# Mutating an antibody Fv against a bacterial DUF3791 protein

The binder covered a largely helical surface of a bacterial DUF3791 domain-containing protein, where tyrosines and aliphatic side chains lay among acidic residues, bordered by loops. All structures and binding outcomes here were predicted by computer, not measured.

Target sequence: MSKEGNFLVYCIEKYKSAKHLTGKQVSELFSQYNVWDYIYSCFEALHTTGDNYIVEDIDLYIEARQQQTIA

Starting Fv: VH: QVQLQESGPGLVKPSETLSLTCTVSGGSISGGGYIWTWIRQSPGKGLEWIGHIIVGLPTFYNPSLKSRLTISIDTSKTQFSLKLSSVTAADTAIYYCVRDLGSRGFDIWGQGTMVTVSS VL: DIQMTQSPSSLSASVGDRVTITCQASQDIYKVLNWYQQKPGKAPKLLIYDASSLQTGVPSRFSGSGSGTDFTFTISSLQPEDIATYFCQHGPILRVAFGGGTKVEIK

This is the structural model for those sequences.
């Protein structure tokens, strides 16, 4: 599995744990808002950070996507 | 050997729209892994991140500018653009387009273009 | 939002002096911090990335250190050509932030 793929799995697990969601719920949420593509494109910046930073960054991304849907 | 160059009017009247284009030469803009960014610099606020675009993803804007800001990308012309509406004197600055490599920082900067908001 | 507090805002030193500039982040940013040099009329130039990694072609008198919230940039022996403004920067994710800058002058 690629470094990017390993990191994607890591992000799912950390977000799942932080939000008390199932893996299926996280997977559906990430698909709804293109979070997979975001994490993959931002791998270089994100993979050198830690759990809380990553979870917060994903939250900000989803929030930005939700606001663009309203607009 | 990738180069970035800003273009657009150097003078914009208050309340009008500032429009800038960054032309990327010596490389492709459609490839993944790059974040295409606008930054401005003014004597009052220093360096300020305006926003950025990643091909295939939605744009991201500085919250203080978001209501007036559009960033777009045209991969066929190897360009990305900035529109900032309802400008005031506070928007007077040097505007830079930059390439961002993530953890390796902003590695390629345009020369910058001075934009003055004045009657 | 992440805020970067850079100090001092300006300093004067003699050629050969050791110069130290600091940046403090409002939250843990790990080692995701870069340092830039900007000379008048020019775009900023990247000197250091990932807190301590020296960009290719940058003289070894420049160095960086730190992680978490506290970061230091050092010029070990100030040269006349180092007169510039120096900036720290966190990014490039959704939380891009710049320090206010430090103007370095020769006495």
């Amino acid at each position: 599995m690629s470094k990017e793929g390993n990191f994607l799995v890591y992000c799912i697990e950390k977000y799942k744990s932080a939000k008390h969601l199932t893996g299926k719920q996280v997977s559906e949420l990430f698909s709804q808002y293109n979070v997979w593509d975001y994490i993959y494109s931002c791998f270089e910046a994100l993979h050198t950070t830690g759990d809380n930073y990553i979870v917060e960054d994903i939250d900000l991304y989803i929030e930005a996507r939700q606001q663009q849907t309203i607009a | 050997q990738v180069q970035l160059q800003e273009s657009g009017p150097g003078l914009v009247k208050p309340s009008e729209t500032l429009s800038l284009t960054c032309t990327v030469s010596g490389g492709s803009i459609s490839g993944g892994g790059y974040i295409w960014t606008w930054i401005r610099q003014s004597p009052g606020k220093g360096l300020e991140w305006i926003g950025h675009i990643i091909v295939g993803l939605p744009t991201f804007y500085n919250p203080s500018l978001k209501s007036r800001l559009t960033i777009s990308i045209d991969t066929s012309k190897t360009q990305f653009s900035l529109k900032l509406s309802s400008v005031t004197a506070a928007d007077t600055a040097i505007y830079y387009c930059v390439r961002d490599l993530g953890s390796r920082g902003f590695d390629i900067w345009g020369q910058g273009t001075m934009v003055t908001v004045s009657s | 939002d992440i805020q970067m507090t850079q100090s001092p805002s300006s300093l004067s030193a003699s050629v050969g002096d050791r110069v130290t500039i600091t940046c403090q982040a409002s939250q843990d940013i790990y080692k995701v911090l870069n340092w830039y040099q900007q000379k008048p009329g020019k775009a900023p130039k990247l000197l250091i990335y990932d807190a301590s990694s020296l960009q290719t072609g940058v003289p070894s008198r420049f160095s960086g250190s730190g992680s978490g919230t506290d970061f230091t940039f050092t010029i070990s022996s100030l040269q006349p050509e180092d007169i510039a403004t120096y900036f720290c920067q966190h990014g490039p994710i959704l939380r891009v932030a710049f320090g206010g800058g430090t103007k370095v002058e020769i006495k």

Numbering runs sequentially along each chain. Binder residues are marked heavy or light, and each mutant was compared with the template, the best design up to that point.

## 1. Heavy position 102

The mutant with isoleucine in place of heavy Gly102, in CDR-H3, was predicted to outperform the starting design and became the template. Glycine had only grazed target Ala45, whereas isoleucine rested against it, plausibly adding hydrophobic burial. Light Arg95 stopped packing against target Glu56 but kept their salt bridge.

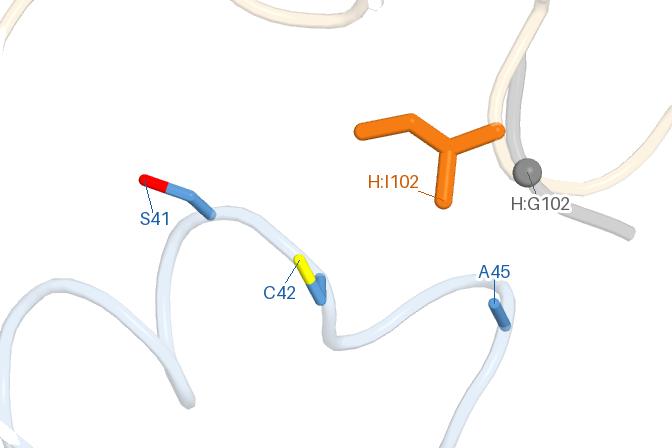
Isoleucine (orange) in place of heavy Gly102 (gray), with target Ser41, Cys42 and Ala45 (blue). Each close-up shows one of several predicted models, with close polar atoms joined by dashes; some don't hold up in repeat predictions, and the text doesn't count them.

## 2. Light position 95

When glycine was put in place of light Arg95, in CDR-L3, predicted affinity fell sharply. Arginine had formed salt bridges with target Glu56 and Asp57, hydrogen-bonded to the Tyr53 backbone and lain against Tyr53 and Leu60. Glycine could supply neither charge nor reach, and the mutant could not be placed reliably.

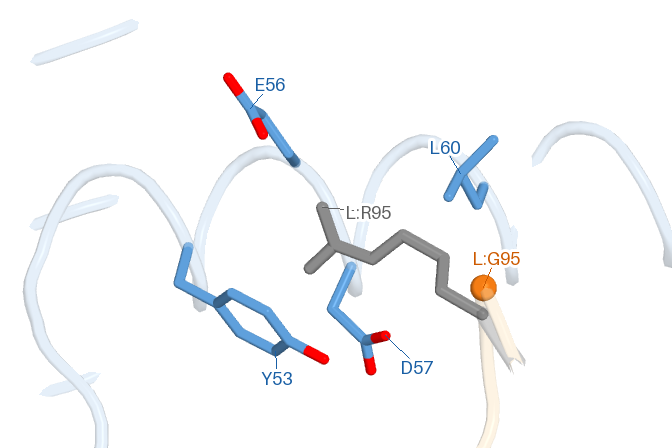
Glycine in place of light Arg95, overlaid on the template's pose, with target Tyr53, Glu56, Asp57 and Leu60.

## 3. Heavy 57 and 103, light 28

Introducing arginine in place of heavy Leu57 (CDR-H2), proline in place of heavy Ser103 (CDR-H3) and asparagine in place of light Asp28 (CDR-L1) greatly lowered predicted affinity. The leucine had contacted target Asp37 and Tyr38, the serine Glu44, and the aspartate, faintly, Tyr53. No dependable complex emerged, and no single mutation could be blamed.

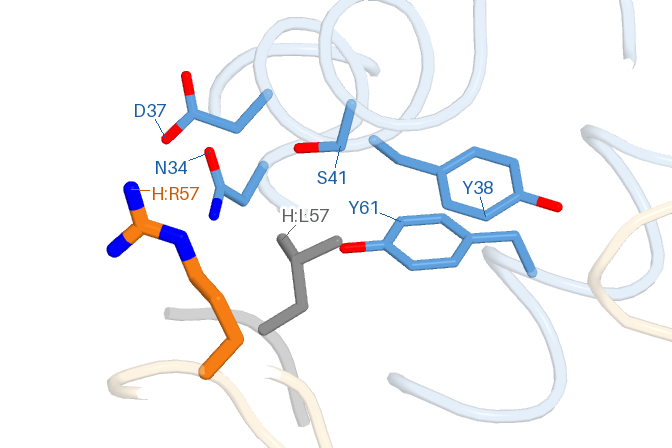
Arginine in place of heavy Leu57, overlaid on the template's pose, with target Asp37, Tyr38 and Ser41.

## 4. Light position 94

Swapped into the template, phenylalanine in place of light Leu94, in CDR-L3, impaired modelled binding. Leucine had nestled among target Tyr38, Leu60 and Tyr61. The mutant's pose was uncertain, but a rigid ring may have been too bulky for that space.

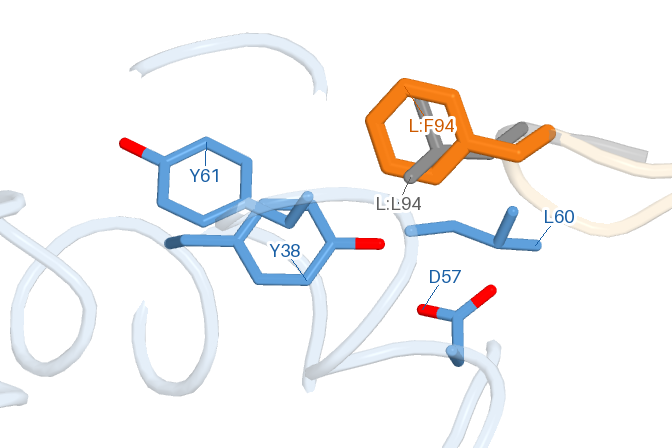
Phenylalanine in place of light Leu94, with target Tyr38, Leu60 and Tyr61.

## 5. Heavy 57 and 103, light 30

The mutant with aspartate in place of heavy Leu57, glutamine in place of heavy Ser103 and threonine in place of light Tyr30 (CDR-L1) was expected to bind far worse. It had no reliable pose. Aspartate might have been repelled by target Asp37, and threonine offered less surface to target Thr49 and Gly50, but these effects were not separated from the change beside target Glu44.

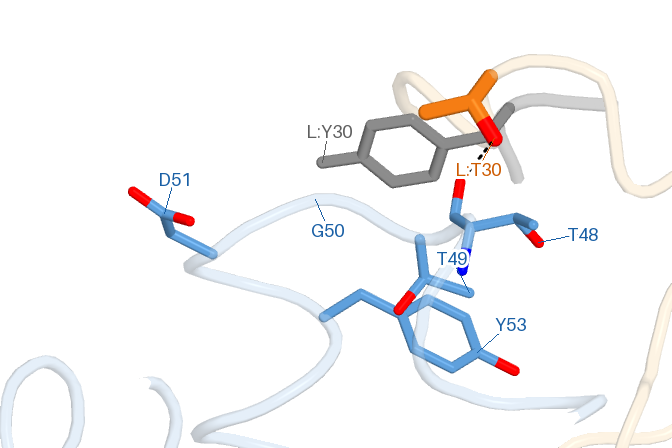
Threonine in place of light Tyr30, with target Thr49, Gly50 and Tyr53.

## 6. Heavy position 60

With alanine in place of heavy Phe60, in CDR-H2, the mutant performed far worse than the template in the prediction. The ring had covered target Tyr61 and Ala64. A methyl group probably left that hydrophobic patch exposed, though the resulting complex was too uncertain to confirm this.

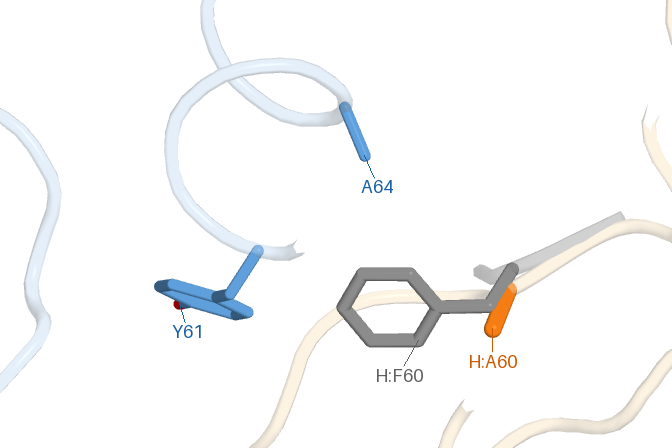
Alanine in place of heavy Phe60, overlaid on the template's pose, with target Tyr61 and Ala64.

## 7. Light position 92

When asparagine went in place of light Pro92, in CDR-L3, computed affinity dropped steeply, and no trustworthy pose was found. Proline had only brushed target Ala45 and Tyr53, too little to explain the loss. Its constrained backbone may have shaped the loop for the neighbouring interface residues.

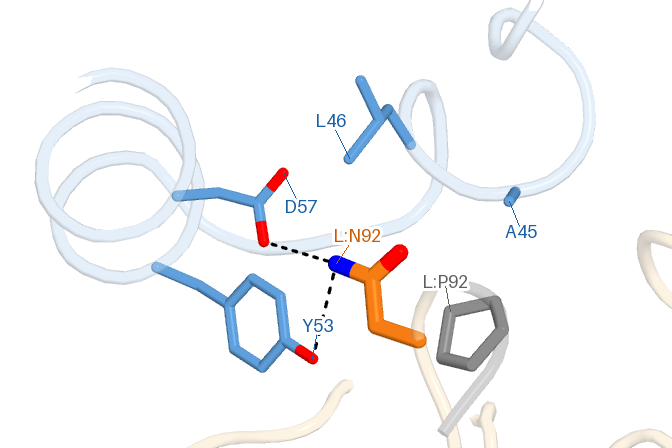
Asparagine in place of light Pro92, with target Ala45, Leu46 and Tyr53.

## 8. Light position 30

Introducing leucine in place of light Tyr30 lowered predicted affinity greatly and left the binding mode unresolved. Tyrosine had lain over target Thr49 and Gly50. Hydrophobicity alone seemed insufficient, perhaps because a flat ring fits better against the backbone that glycine exposes.

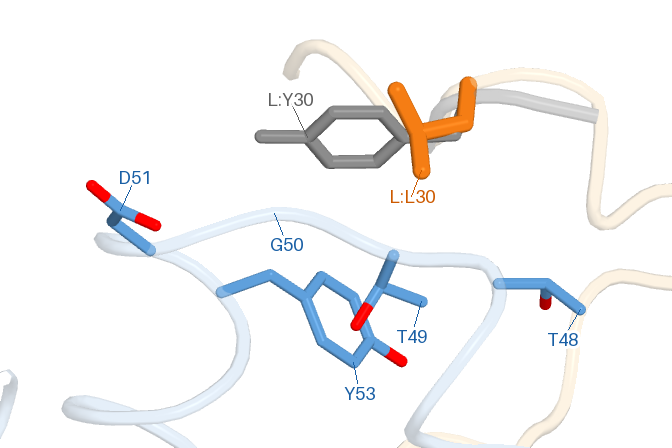
Leucine in place of light Tyr30, overlaid on the template's pose, with target Thr49, Gly50 and Tyr53.

## 9. Heavy position 103

Placed in the template, asparagine in place of heavy Ser103 weakened modelled binding. Serine had sat against target Glu44, and the mutant could not be docked with confidence. Space may have been tight, which would also fit the earlier mutants carrying proline or glutamine here.

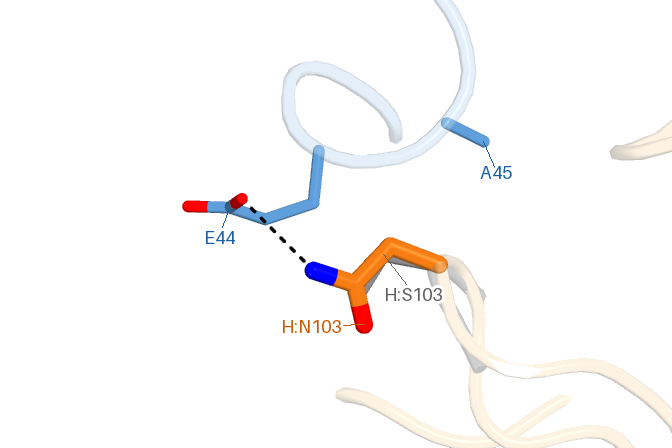
Asparagine in place of heavy Ser103, with target Glu44 and Ala45.

## 10. Heavy 60 and 103, light 32

The mutant with isoleucine in place of heavy Phe60, glycine in place of heavy Ser103 and lysine in place of light Val32 (CDR-L1) was predicted to bind far better. All three mutations entered the template.

Valine had scarcely reached target Thr48 and Thr49, whereas lysine hydrogen-bonded to Thr48 and lay along Ala45 and Thr49, a combination suited to its long, amine-tipped chain. The new isoleucine kept target Tyr61 but lost Ala64, glycine only skimmed Glu44 and Ala45, and heavy Ile102 left Ala45. Lysine was a plausible contributor, but was never tested alone.

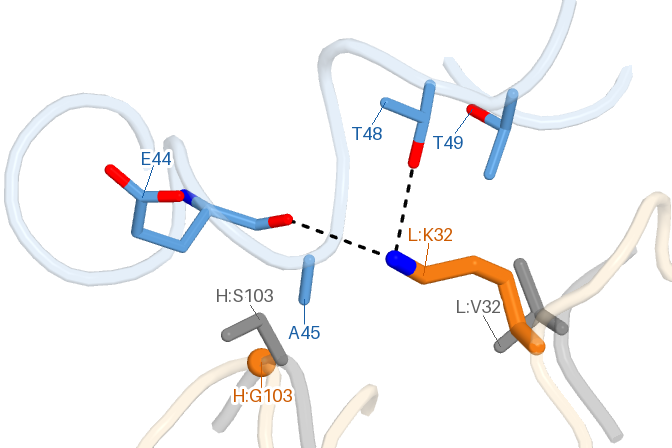
Lysine in place of light Val32 and glycine in place of heavy Ser103, with target Glu44, Ala45, Thr48 and Thr49.

## 11. Heavy 58 and 59

With alanine in place of heavy Pro58 and lysine in place of heavy Thr59, both in CDR-H2, the mutant was predicted to outperform the template and replaced it. Proline had touched target Arg65, while alanine met Tyr61. Threonine had lacked a steady partner, while lysine made a backbone hydrogen bond to target Gln68 and rested on Ala71.

Heavy Ile54 gained target Tyr38, light Leu94 gained Asp57, and heavy Ile60 lost Tyr61. The loop appeared to have resettled, with credit belonging to the pair.

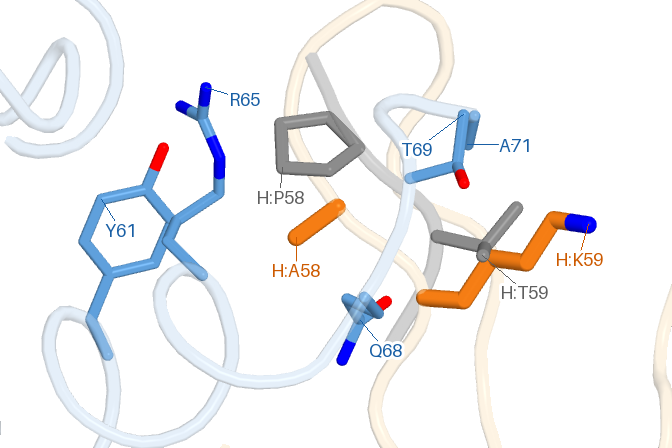
Alanine in place of heavy Pro58 and lysine in place of heavy Thr59, with target Tyr61, Arg65, Gln68 and Ala71.

## 12. Light position 93

When phenylalanine was put in place of light Ile93, in CDR-L3, predicted affinity fell. Isoleucine had fitted among target Tyr38, Cys42, Ala45 and Leu46. The ring kept Tyr38 and Cys42 but lost the others, suggesting that a branched shape filled this hollow better.

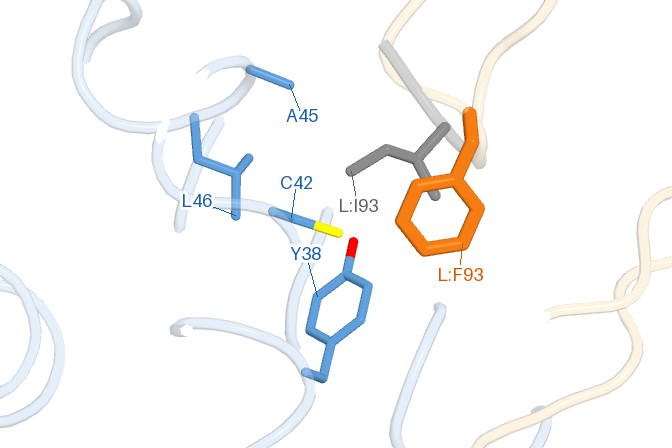
Phenylalanine in place of light Ile93, with target Tyr38, Cys42, Ala45 and Leu46.

## 13. Heavy 56 and 102

Introducing valine in place of heavy Gly56 (CDR-H2) and phenylalanine in place of heavy Ile102 lowered computed affinity. Glycine's backbone hydrogen bond with the target Ala71 backbone disappeared, possibly because valine restricted the loop. Phenylalanine kept the target Cys42 contact that isoleucine had by then acquired and added Ser41, but heavy Ile54 and light Ile93 both lost target Tyr38. Either mutation could have been responsible.

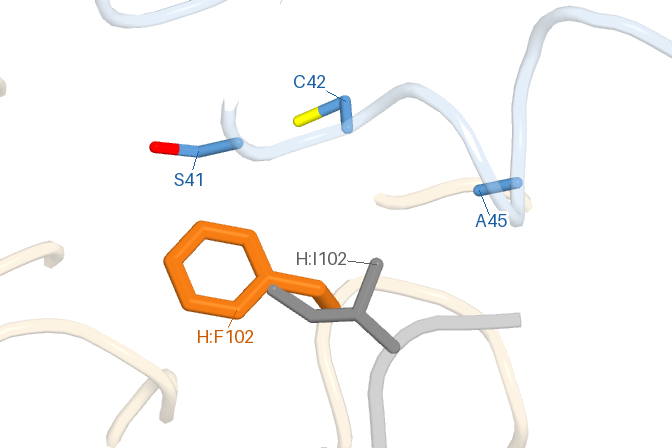
Phenylalanine in place of heavy Ile102, with target Ser41, Cys42 and Ala45.

## 14. Heavy 59 and light 95

Swapped in together, leucine in place of heavy Lys59 and isoleucine in place of light Arg95 severely impaired modelled binding. Leucine preserved the backbone bond to target Gln68 but lost Ala71. Isoleucine retained only target Leu60, giving up the salt bridges and the Tyr53 hydrogen bond, and heavy Ile54 left target Tyr38. Given mutant 2, losing arginine was the likelier cause.

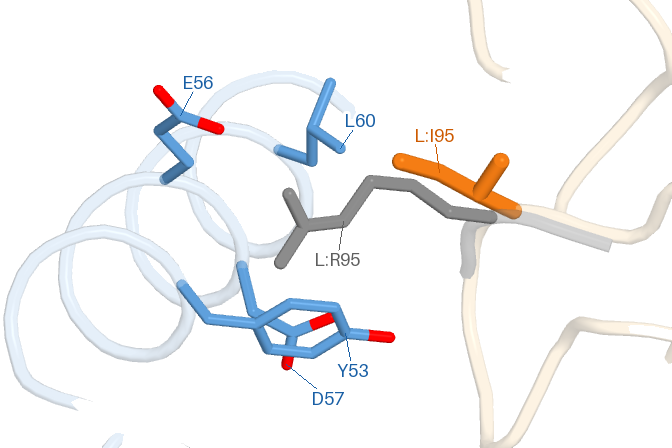
Isoleucine in place of light Arg95, with target Tyr53, Glu56, Asp57 and Leu60.

## 15. Light position 95

The mutant with serine in place of light Arg95 was expected to bind far worse, and yielded no credible pose. A short, neutral hydroxyl presumably could not replace a long cation between target Glu56 and Asp57.

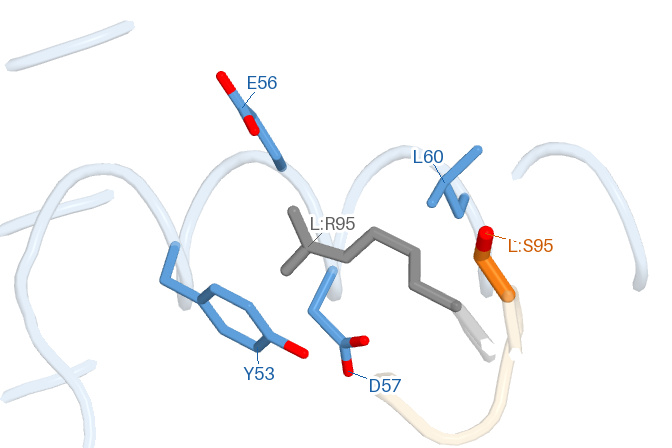
Serine in place of light Arg95, overlaid on the template's pose, with target Tyr53, Glu56, Asp57 and Leu60.

## 16. Light 28 and 94

With tyrosine in place of light Asp28 and tryptophan in place of light Leu94, the mutant performed worse than the template in the prediction. Tyrosine lost aspartate's faint contact with target Tyr53. Tryptophan hydrogen-bonded to target Tyr38 and Asp57, where leucine had packed, kept Leu60 and Tyr61, and reached Ala64. These contacts did not explain the decline, though mutant 4 had also disfavoured a ring here.

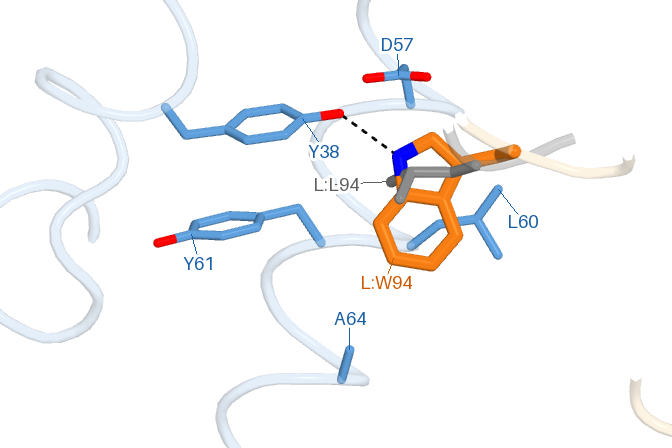
Tryptophan in place of light Leu94, with target Tyr38, Asp57, Leu60, Tyr61 and Ala64.

## 17. Light position 30

When aspartate went in place of light Tyr30, predicted affinity fell. Tyrosine had covered target Thr49, Gly50 and Tyr53, while aspartate met only Thr48. Light Ile2 picked up target Tyr53, light Lys32 traded Ala45 for a hydrogen bond to the Glu44 backbone, and heavy Ile54 lost Tyr38. The rearrangement apparently did not compensate for the missing ring.

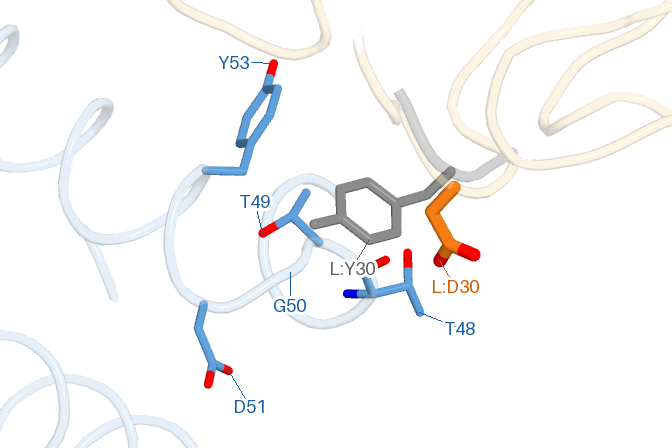
Aspartate in place of light Tyr30, with target Thr48, Thr49, Gly50 and Tyr53.

## The final design and the target's preferences

Mutant 11 was the best overall, carrying heavy Ala58, Lys59, Ile60, Ile102 and Gly103 with light Lys32. It was predicted to bind far better than the starting Fv, with moderate confidence in its interface.

Final Fv: VH: QVQLQESGPGLVKPSETLSLTCTVSGGSISGGGYIWTWIRQSPGKGLEWIGHIIVGLAKIYNPSLKSRLTISIDTSKTQFSLKLSSVTAADTAIYYCVRDLIGRGFDIWGQGTMVTVSS VL: DIQMTQSPSSLSASVGDRVTITCQASQDIYKKLNWYQQKPGKAPKLLIYDASSLQTGVPSRFSGSGSGTDFTFTISSLQPEDIATYFCQHGPILRVAFGGGTKVEIK

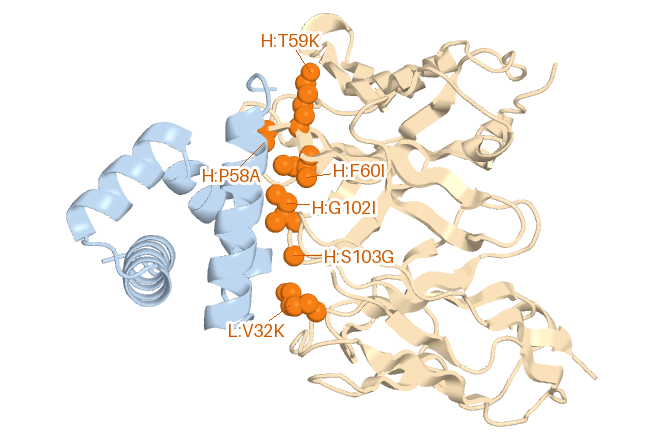
The final complex, with the target pale blue, the binder pale orange and side chains differing from the start as orange spheres.

The predictions favoured an interface built around CDR-L3: arginine at light 95 against target Glu56 and Asp57, branched aliphatic residues at light 93 and 94 around target Tyr38, and proline at light 92. They also favoured tyrosine at light 30 over the target's Thr49–Gly50 loop, and isoleucine over glycine at heavy 102.

Lysine at light 32 and heavy 59, alanine at heavy 58, isoleucine at heavy 60 and glycine at heavy 103 were supported only in combination. The predictions argued against removing the light 95 charge, placing rings at light 93 or 94, losing the ring at light 30, trimming heavy 60 to alanine, or enlarging heavy 103.